Interviewer: How does a small helical binder grip a surface where oily side chains lie among charged groups and loop backbone that water would otherwise solvate? That is the problem posed by this site on an archaeal DUF192 domain-containing protein.

The target sequence is: MAKYVEILNGNIILASKAKYLEHFLPKLKGLMFTLPLRKGKGIVLVAPGEGILETMIHMLFVFYPLDIVWLNSNYEVVDFRKMIMPFTPFVSPNKPAKYVLELAHGSIKHIKIGDKLMFKDLEEPKSKHI

The starting minibinder, 71 residues long, is: SSVEEIREKMKKAEAEFVEDSALIIDLVEESGGNPLVVLVAIFLLAWLYRDYRALMRHLRRELEREREREQ

Structure prediction before any mutation:
């Protein structure tokens, strides 16, 4: 089952529904071959450990620009980029990170280095009793 | 024990990497060996391998720490 989160900066909603990706292939695919994200949509890429190389991303076969935010293990913003161009092969943060937010163009407003974000779980599927 | 938990994570990571690699290779086969698809697959496999190696490195460090605690 896919996991989704809402991402907040204080009272500001940065993403109303972002897909939470932890496994290798979903993270690799990211937003490849998808239609442009609507405002409030995005993905979260979860690195196996905190690092720069671990949170480097690619935009191959991503056909629209994205806003990118990098968070450390404490959900604090360590870096961000506005409007990363389609097909960019490598984009990395300036500091080690654990989470990468790939958001619709124009989503990052009033974001500063050091801001602490909150992830709220959404759309829990009906539980399997196991 | 924590050591056994970490070993289980390592086994799952290896299985996931093998399965995901196979899916990328299947794309090449489905394309009939199209040269562009092959180049893209090499890039994707290299990226996948980087992610796998990072996870395994992290888990090995965790395993070493937990083994030292249990001694």
């Amino acid at each position: 089952m896919a996991k989704y989160v809402e991402i907040l900066n204080g009272n500001i909603i940065l993403a109303s529904k972002a897909k939470y990706l932890e496994h290798f292939l979903p993270k690799l695919k990211g937003l490849m071959f998808t239609l442009p994200l609507r405002k409030g949509k995005g993905i979260v890429l979860v690195a196996p450990g905190e690092g720069i190389l671990e949170t480097m991303i690619h935009m191959l076969f991503v056909f629209y620009p994205l806003d990118i935010v990098w968070l450390n293990s404490n959900y604090e913003v360590v870096d961000f980029r506005k409007m990363i161009m389609p097909f960019t092969p490598f984009v990395s943060p300036n500091k080690p990170a654990k989470y990468v937010l790939e958001l619709a163009h124009g989503s990052i407003k009033h974001i500063k280095i050091g801001d602490k974000l909150m992830f709220k779980d959404l759309e829990e599927p009906k539980s399997k009793h196991i | 024990s924590s050591v056994e938990e970490i070993r289980e994570k390592m086994k799952k990571a290896e299985a996931e990497f093998v399965e995901d690699s196979a899916l990328i290779i299947d794309l090449v086969e489905e394309s009939g060996g199209n040269p562009l698809v092959v180049l893209v697959a090499i890039f994707l496999l290299a990226w996948l391998y980087r992610d796998y190696r990072a996870l395994m490195r992290h888990l090995r460090r965790e395993l070493e720490r937990e083994r030292e605690r249990e001694q």

Designer: It has to cover nonpolar surface without leaving buried polar groups unpartnered. Every structure and binding outcome here is a computational prediction, and none comes from an assay.

Interviewer: The starting design, our current lead, has no reliable placement on the target, so the contacts of its Arg57, in helix 2, are unknown. Does the p.Arg57Met variant gain or lose affinity?

Designer: Neither; predicted affinity is about the same, and Arg57 stays. The placement remains uncertain, so there are no contacts to interpret.

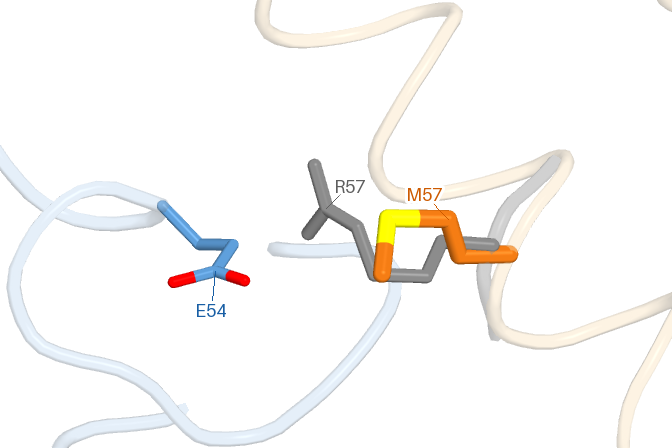
The binder's p.Arg57Met is shown with target Glu54, with the old side chain gray, the new one orange and target residues blue. These views use one predicted model apiece and draw its polar contacts as dashes; a bond that most other predictions lack is treated as absent in the text.

Interviewer: The next design combines p.Leu44Lys and p.Tyr52His in helix 2, again without known contacts. Does the pair affect binding?

Designer: It seems to: predicted binding weakens, and both are dropped. Losing hydrophobic surface may be the cost, but no dependable structure supports that, and neither substitution is isolated.

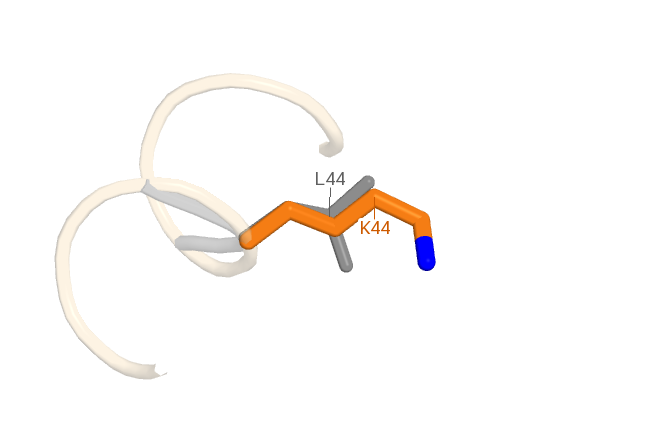
The binder's p.Leu44Lys is shown with the old binder laid onto the new pose and no target residue close enough to draw.

Interviewer: Is the binder worse than the current lead after p.Leu44Phe alone, at that same unplaced leucine?

Designer: No, it is predicted to bind better, and it becomes the current lead. It now has a defined position, with its Phe44 against target Leu28, Met32 and Phe61. The broad ring probably fills this hydrophobic patch better than leucine does.

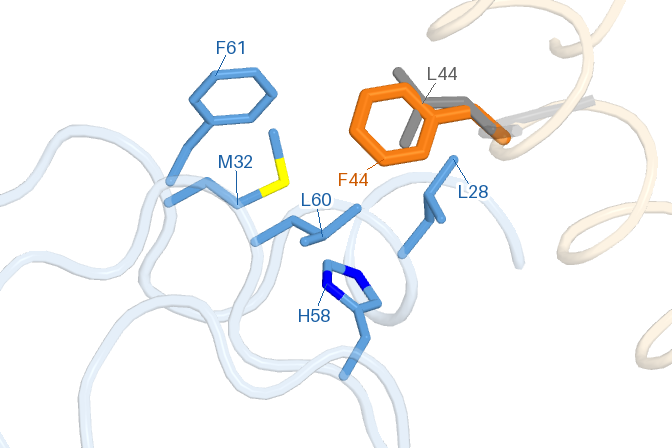
The binder's p.Leu44Phe is shown with target Leu28, Met32, His58, Leu60 and Phe61.

Interviewer: Binder Asp51, in helix 2, rests against target Phe24 and forms a salt bridge with target Lys27. Does p.Asp51Glu leave binding intact?

Designer: No, it severely impairs predicted binding, so Asp51 stays. The binder loses its defined position. Glutamate keeps the charge but adds a methylene group, which suggests that the reach of the carboxylate matters.

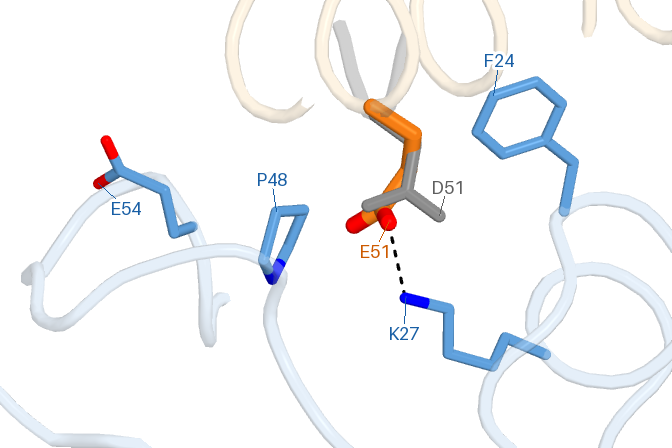
The binder's p.Asp51Glu is shown with target Phe24, Lys27, Pro48 and Glu54.

Interviewer: Binder Val40, in helix 2, touches target Phe61. Does the p.Val40Leu variant bind less or more avidly than the current lead?

Designer: About equally avidly, by prediction, and Val40 remains. Leucine meets the same Phe61, so its extra carbon apparently adds little.

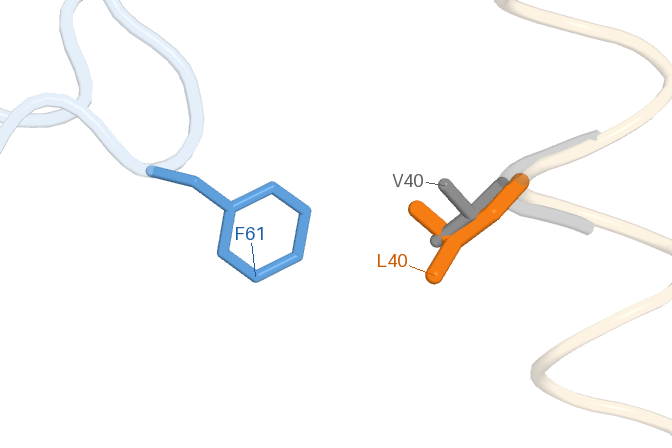
The binder's p.Val40Leu is shown with target Phe61.

Interviewer: Binder Trp47, in helix 2, sits among target Leu28, Met56, Ile57, His58 and Phe90. If p.Trp47Phe were made, would binding suffer?

Designer: No, binding is expected to improve, and Phe47 joins Phe44 in the current lead. It touches the same residues, so the contacts alone don't explain the gain. The smaller ring may fit this largely nonpolar pocket more comfortably.

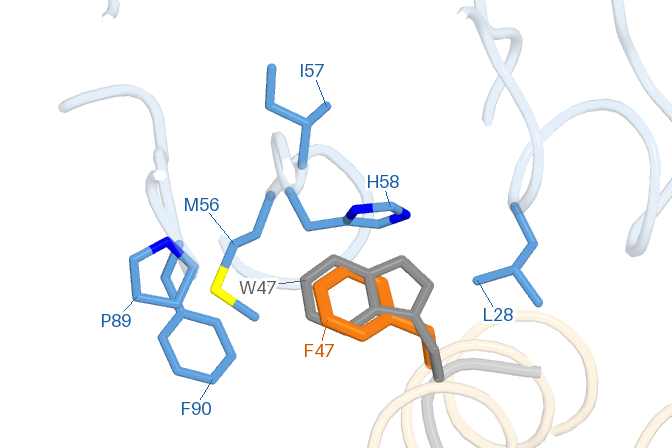
The binder's p.Trp47Phe is shown with target Leu28, Met56, Ile57, His58, Pro89 and Phe90.

Interviewer: Binder Glu16, in helix 1, lies against target His23 and Phe24, hydrogen bonding to the histidine and to the Phe24 backbone. Binder Leu48, in helix 2, also touches Phe24. Does a design with p.Glu16Pro and p.Leu48Gly gain or lose affinity?

Designer: It loses a great deal of predicted affinity and is discarded. No reliable complex emerges. Proline and glycine both tend to destabilize helices, and neither offers the old side chain's chemistry, so either could be responsible.

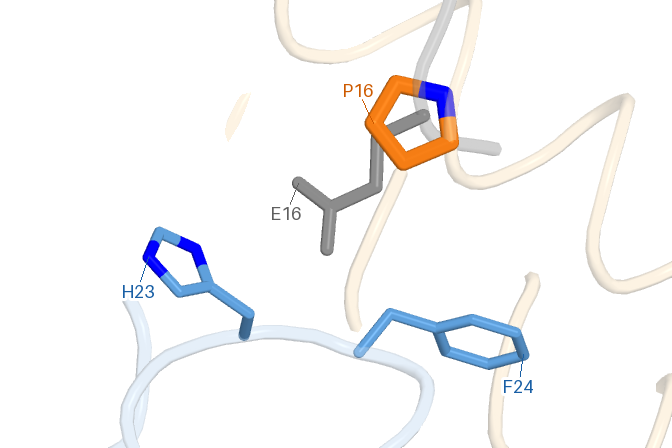
The binder's p.Glu16Pro is shown with target His23 and Phe24.

Interviewer: Binder Asp20, in helix 1, touches target Leu25 and hydrogen bonds to its backbone, while binder Arg57 now forms a salt bridge with target Glu54. Do p.Asp20Asn and p.Arg57Glu together affect binding?

Designer: They seem to: modelled binding weakens sharply, and neither is kept. Asn20 still touches Leu25 but lacks the hydrogen bond, and Glu57 finds no lasting partner. Binder Glu16 also loses target His23 and its bond to the Phe24 backbone. Repulsion from Glu54 and a loosened helix 1 are both plausible causes.

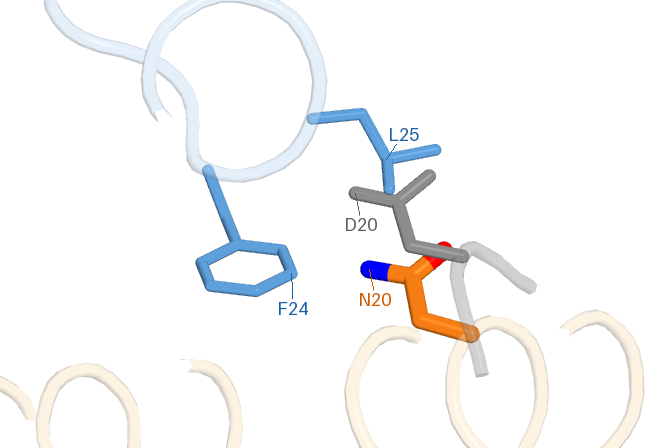
The binder's p.Asp20Asn is shown with target Phe24 and Leu25.

Interviewer: Binder Leu23, in helix 1, only grazes target Leu25. Binder Arg50, in helix 2, lies along target Leu53 and Glu54 and hydrogen bonds to the backbone of Leu53 and Met56. Is the binder worse after p.Leu23Trp with p.Arg50His?

Designer: Yes, it is predicted to bind far worse, and the current lead stands. The placement becomes uncertain. Histidine probably cannot reach the backbone groups that arginine does, though the bulky tryptophan could also interfere.

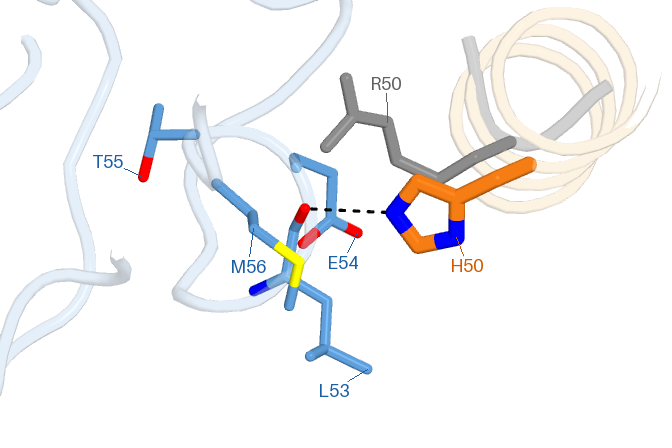
The binder's p.Arg50His is shown with target Leu53, Glu54, Thr55 and Met56.

Interviewer: Binder Phe43, in helix 2, contacts target His58, Leu60, Pro89 and Phe90. Does p.Phe43Tyr leave binding intact?

Designer: Yes, and it improves predicted binding, so Tyr43 enters the current lead. The ring still meets His58, Leu60 and Phe90, and the residue now hydrogen bonds to the Pro89 backbone. The added hydroxyl likely satisfies a loop carbonyl while preserving most of the aromatic packing.

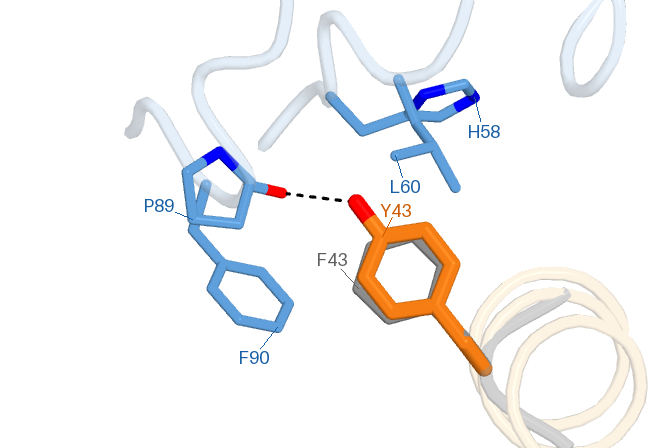
The binder's p.Phe43Tyr is shown with target His58, Leu60, Pro89 and Phe90.

Interviewer: Binder Ala54, in helix 2, sits against target Pro48. Does the p.Ala54Leu variant bind less or more avidly than the current lead?

Designer: Less avidly, by prediction, so alanine stays. Leucine meets target Leu53 and Glu54 instead. Binder Val40 picks up target Phe61, but binder Arg50 loses target Glu54 and binder His58 loses target Pro48. The larger side chain seems to crowd its neighbours away from their partners.

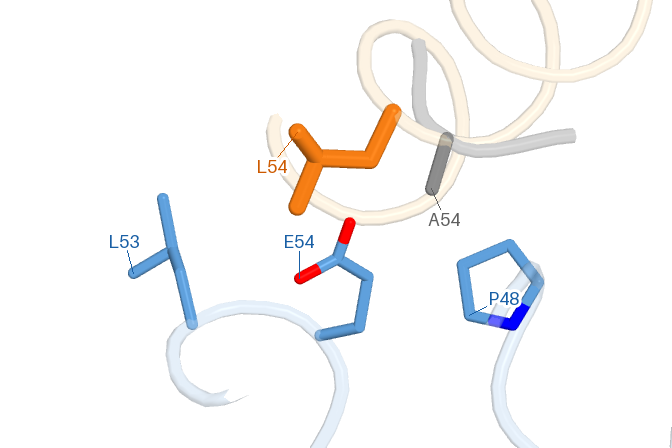
The binder's p.Ala54Leu is shown with target Pro48, Leu53 and Glu54.

Interviewer: With Phe47 and Tyr43 now in the binder, its Asp51 still touches target Phe24 and pairs with target Lys27. If p.Asp51Glu were made in this setting, would binding suffer?

Designer: Yes, computed binding would suffer greatly, and Asp51 is retained. Once more the complex has no trustworthy arrangement. The same result in a different background strengthens the inference that this spot needs the shorter acid.

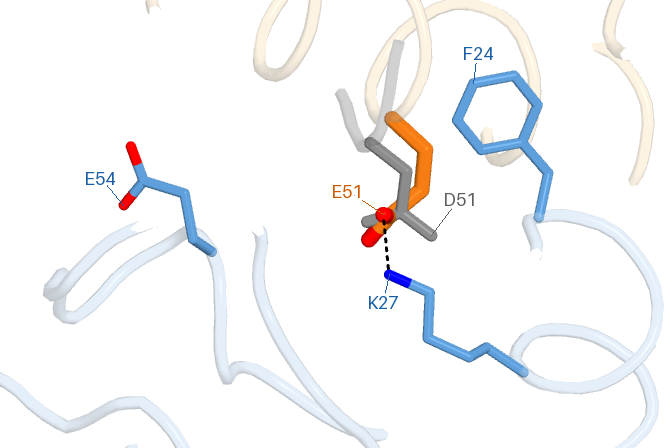
The binder's p.Asp51Glu is shown with target Phe24, Lys27 and Glu54.

Interviewer: Binder Leu55, in helix 2, contacts target Phe24 and Pro48. Does the p.Leu55Gln variant gain or lose affinity?

Designer: It loses predicted affinity and is set aside. Glutamine keeps both partners, and binder Leu48 even gains target Leu28. The likely cost is chemical: an amide gives up water to lie against nonpolar rings that offer little in return.

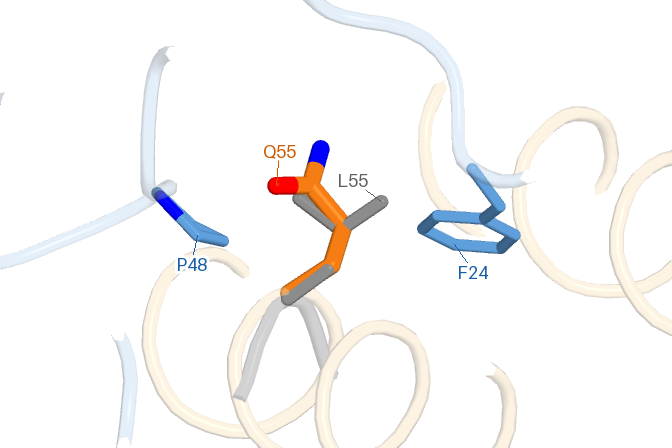
The binder's p.Leu55Gln is shown with target Phe24 and Pro48.

Interviewer: Back in helix 1, binder Leu23 just brushes target Leu25. Does p.Leu23Phe affect binding?

Designer: It doesn't appear to in the predictions, so Leu23 stays. Phenylalanine makes fuller contact with Leu25, but packing at this seemingly peripheral spot may be worth little.

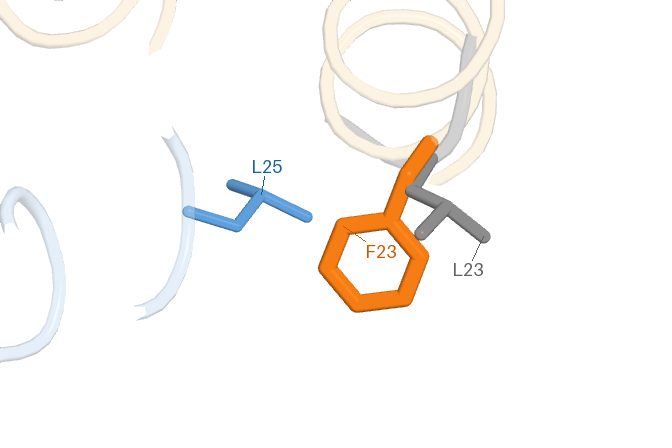
The binder's p.Leu23Phe is shown with target Leu25.

Interviewer: Binder Leu48 leans on target Phe24. Is the binder worse than the current lead after p.Leu48Ala?

Designer: Yes, it is predicted to bind worse, and leucine is kept. Alanine still touches Phe24, and binder Asp20, Val40 and Tyr43 gain packing with target Phe24, Leu60 and Pro89, respectively. However, binder Glu16 loses target His23 and its bond to the Phe24 backbone. Leucine's bulk may hold the interface in register, which would also fit the earlier design containing Gly48.

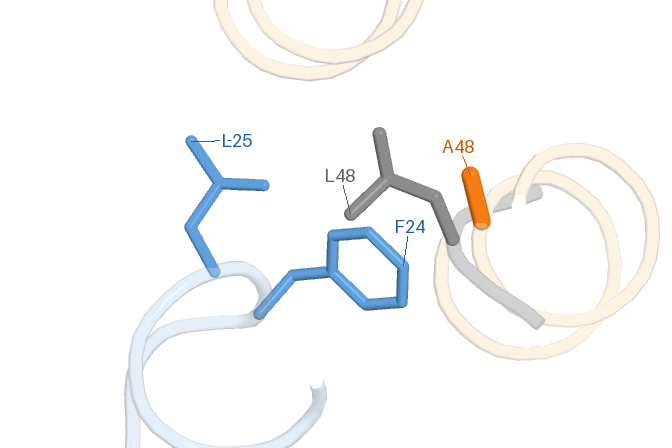
The binder's p.Leu48Ala is shown with target Phe24 and Leu25.

Interviewer: Binder Ala54 and Leu55 both touch target Pro48, and Leu55 also meets target Phe24. Does combining p.Ala54Leu with p.Leu55Gln leave binding intact?

Designer: No, it impairs predicted binding greatly, more than either alone, and the current lead is unchanged. Leu54 shifts to target Leu53 and Glu54, while Gln55 keeps only Pro48. Binder Glu16 loses its hydrogen bonds and its packing with Phe24. New contacts from binder Leu23, Val40 and Phe47 to target Leu25, Phe61 and Phe24, respectively, don't compensate. Crowding and misplaced polarity probably compound each other.

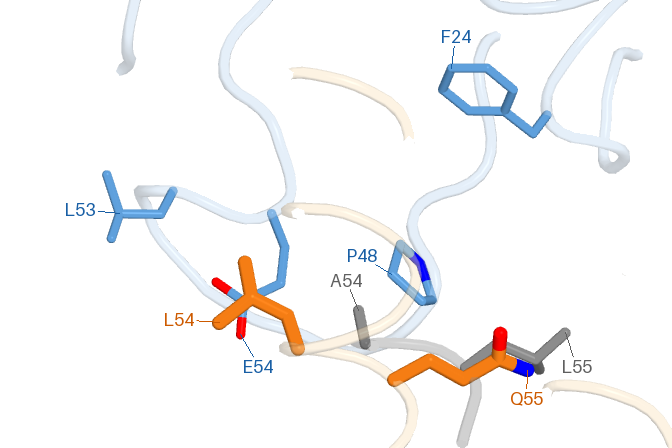
The binder's p.Ala54Leu and p.Leu55Gln are shown with target Phe24, Pro48, Leu53 and Glu54.

Interviewer: Binder Glu30, in helix 1, has no persistent contact with the target, while Leu55 touches target Phe24 and Pro48. With p.Glu30Ala and p.Leu55Met, does the design bind less or more avidly?

Designer: More avidly, by prediction, and both are carried forward. Ala30 also lacks a steady partner, Met55 keeps Phe24 and Pro48, and binder Leu48 gains target Leu25 and Leu28. Flexible, nonpolar methionine may let the helix settle closer, and alanine may stabilize helix 1, but their contributions cannot be separated.

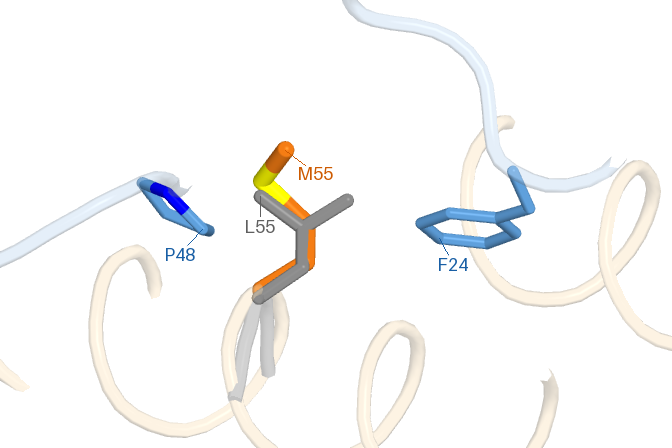
The binder's p.Leu55Met is shown with target Phe24 and Pro48.

Interviewer: Which design comes out best overall?

Designer: That one, carrying p.Glu30Ala, p.Phe43Tyr, p.Leu44Phe, p.Trp47Phe and p.Leu55Met. It is predicted to bind far better than the start, with a confidently modelled interface.

Its sequence is: SSVEEIREKMKKAEAEFVEDSALIIDLVEASGGNPLVVLVAIYFLAFLYRDYRAMMRHLRRELEREREREQ

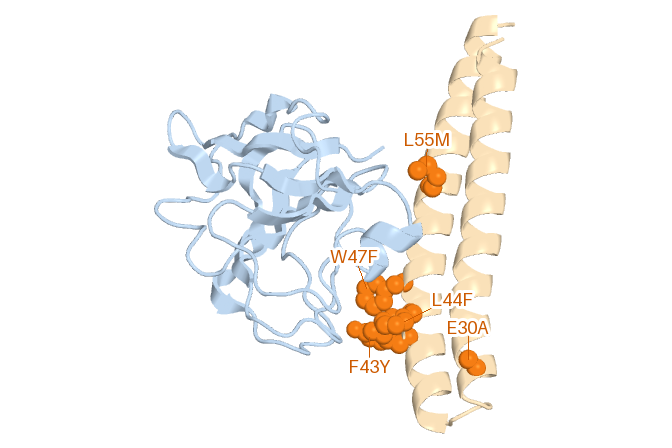
The whole final complex is shown with the target pale blue, the binder pale orange and the side chains that differ from the start as orange spheres.

Interviewer: What does this target want from a binder?

Designer: The predictions favor an aromatic cluster on helix 2. Binder Phe44 covers target Leu28, Met32, Leu60 and Phe61. Phenylalanine suits position 47 better than tryptophan, facing target Met56, Ile57 and their neighbours, and tyrosine at 43 adds a hydrogen bond to the target's Pro89 backbone. Around target Phe24 and Pro48, they favor nonpolar binder residues of fitting size: leucine at 48, a small alanine at 54, and methionine or leucine at 55.

They also favor keeping the polar contacts, most clearly binder Asp51 with target Lys27. Binder Glu16, Asp20 and Arg50 bond to target backbone, and binder Arg57 pairs with target Glu54, though the evidence for keeping these comes from paired substitutions. Extra hydrophobic bulk at binder positions 23 and 40 brings no predicted gain. The changes to avoid are lengthening the acid at 51, trimming 48, putting bulk at 54 and making 55 polar, and probably also placing proline or glycine within the helices.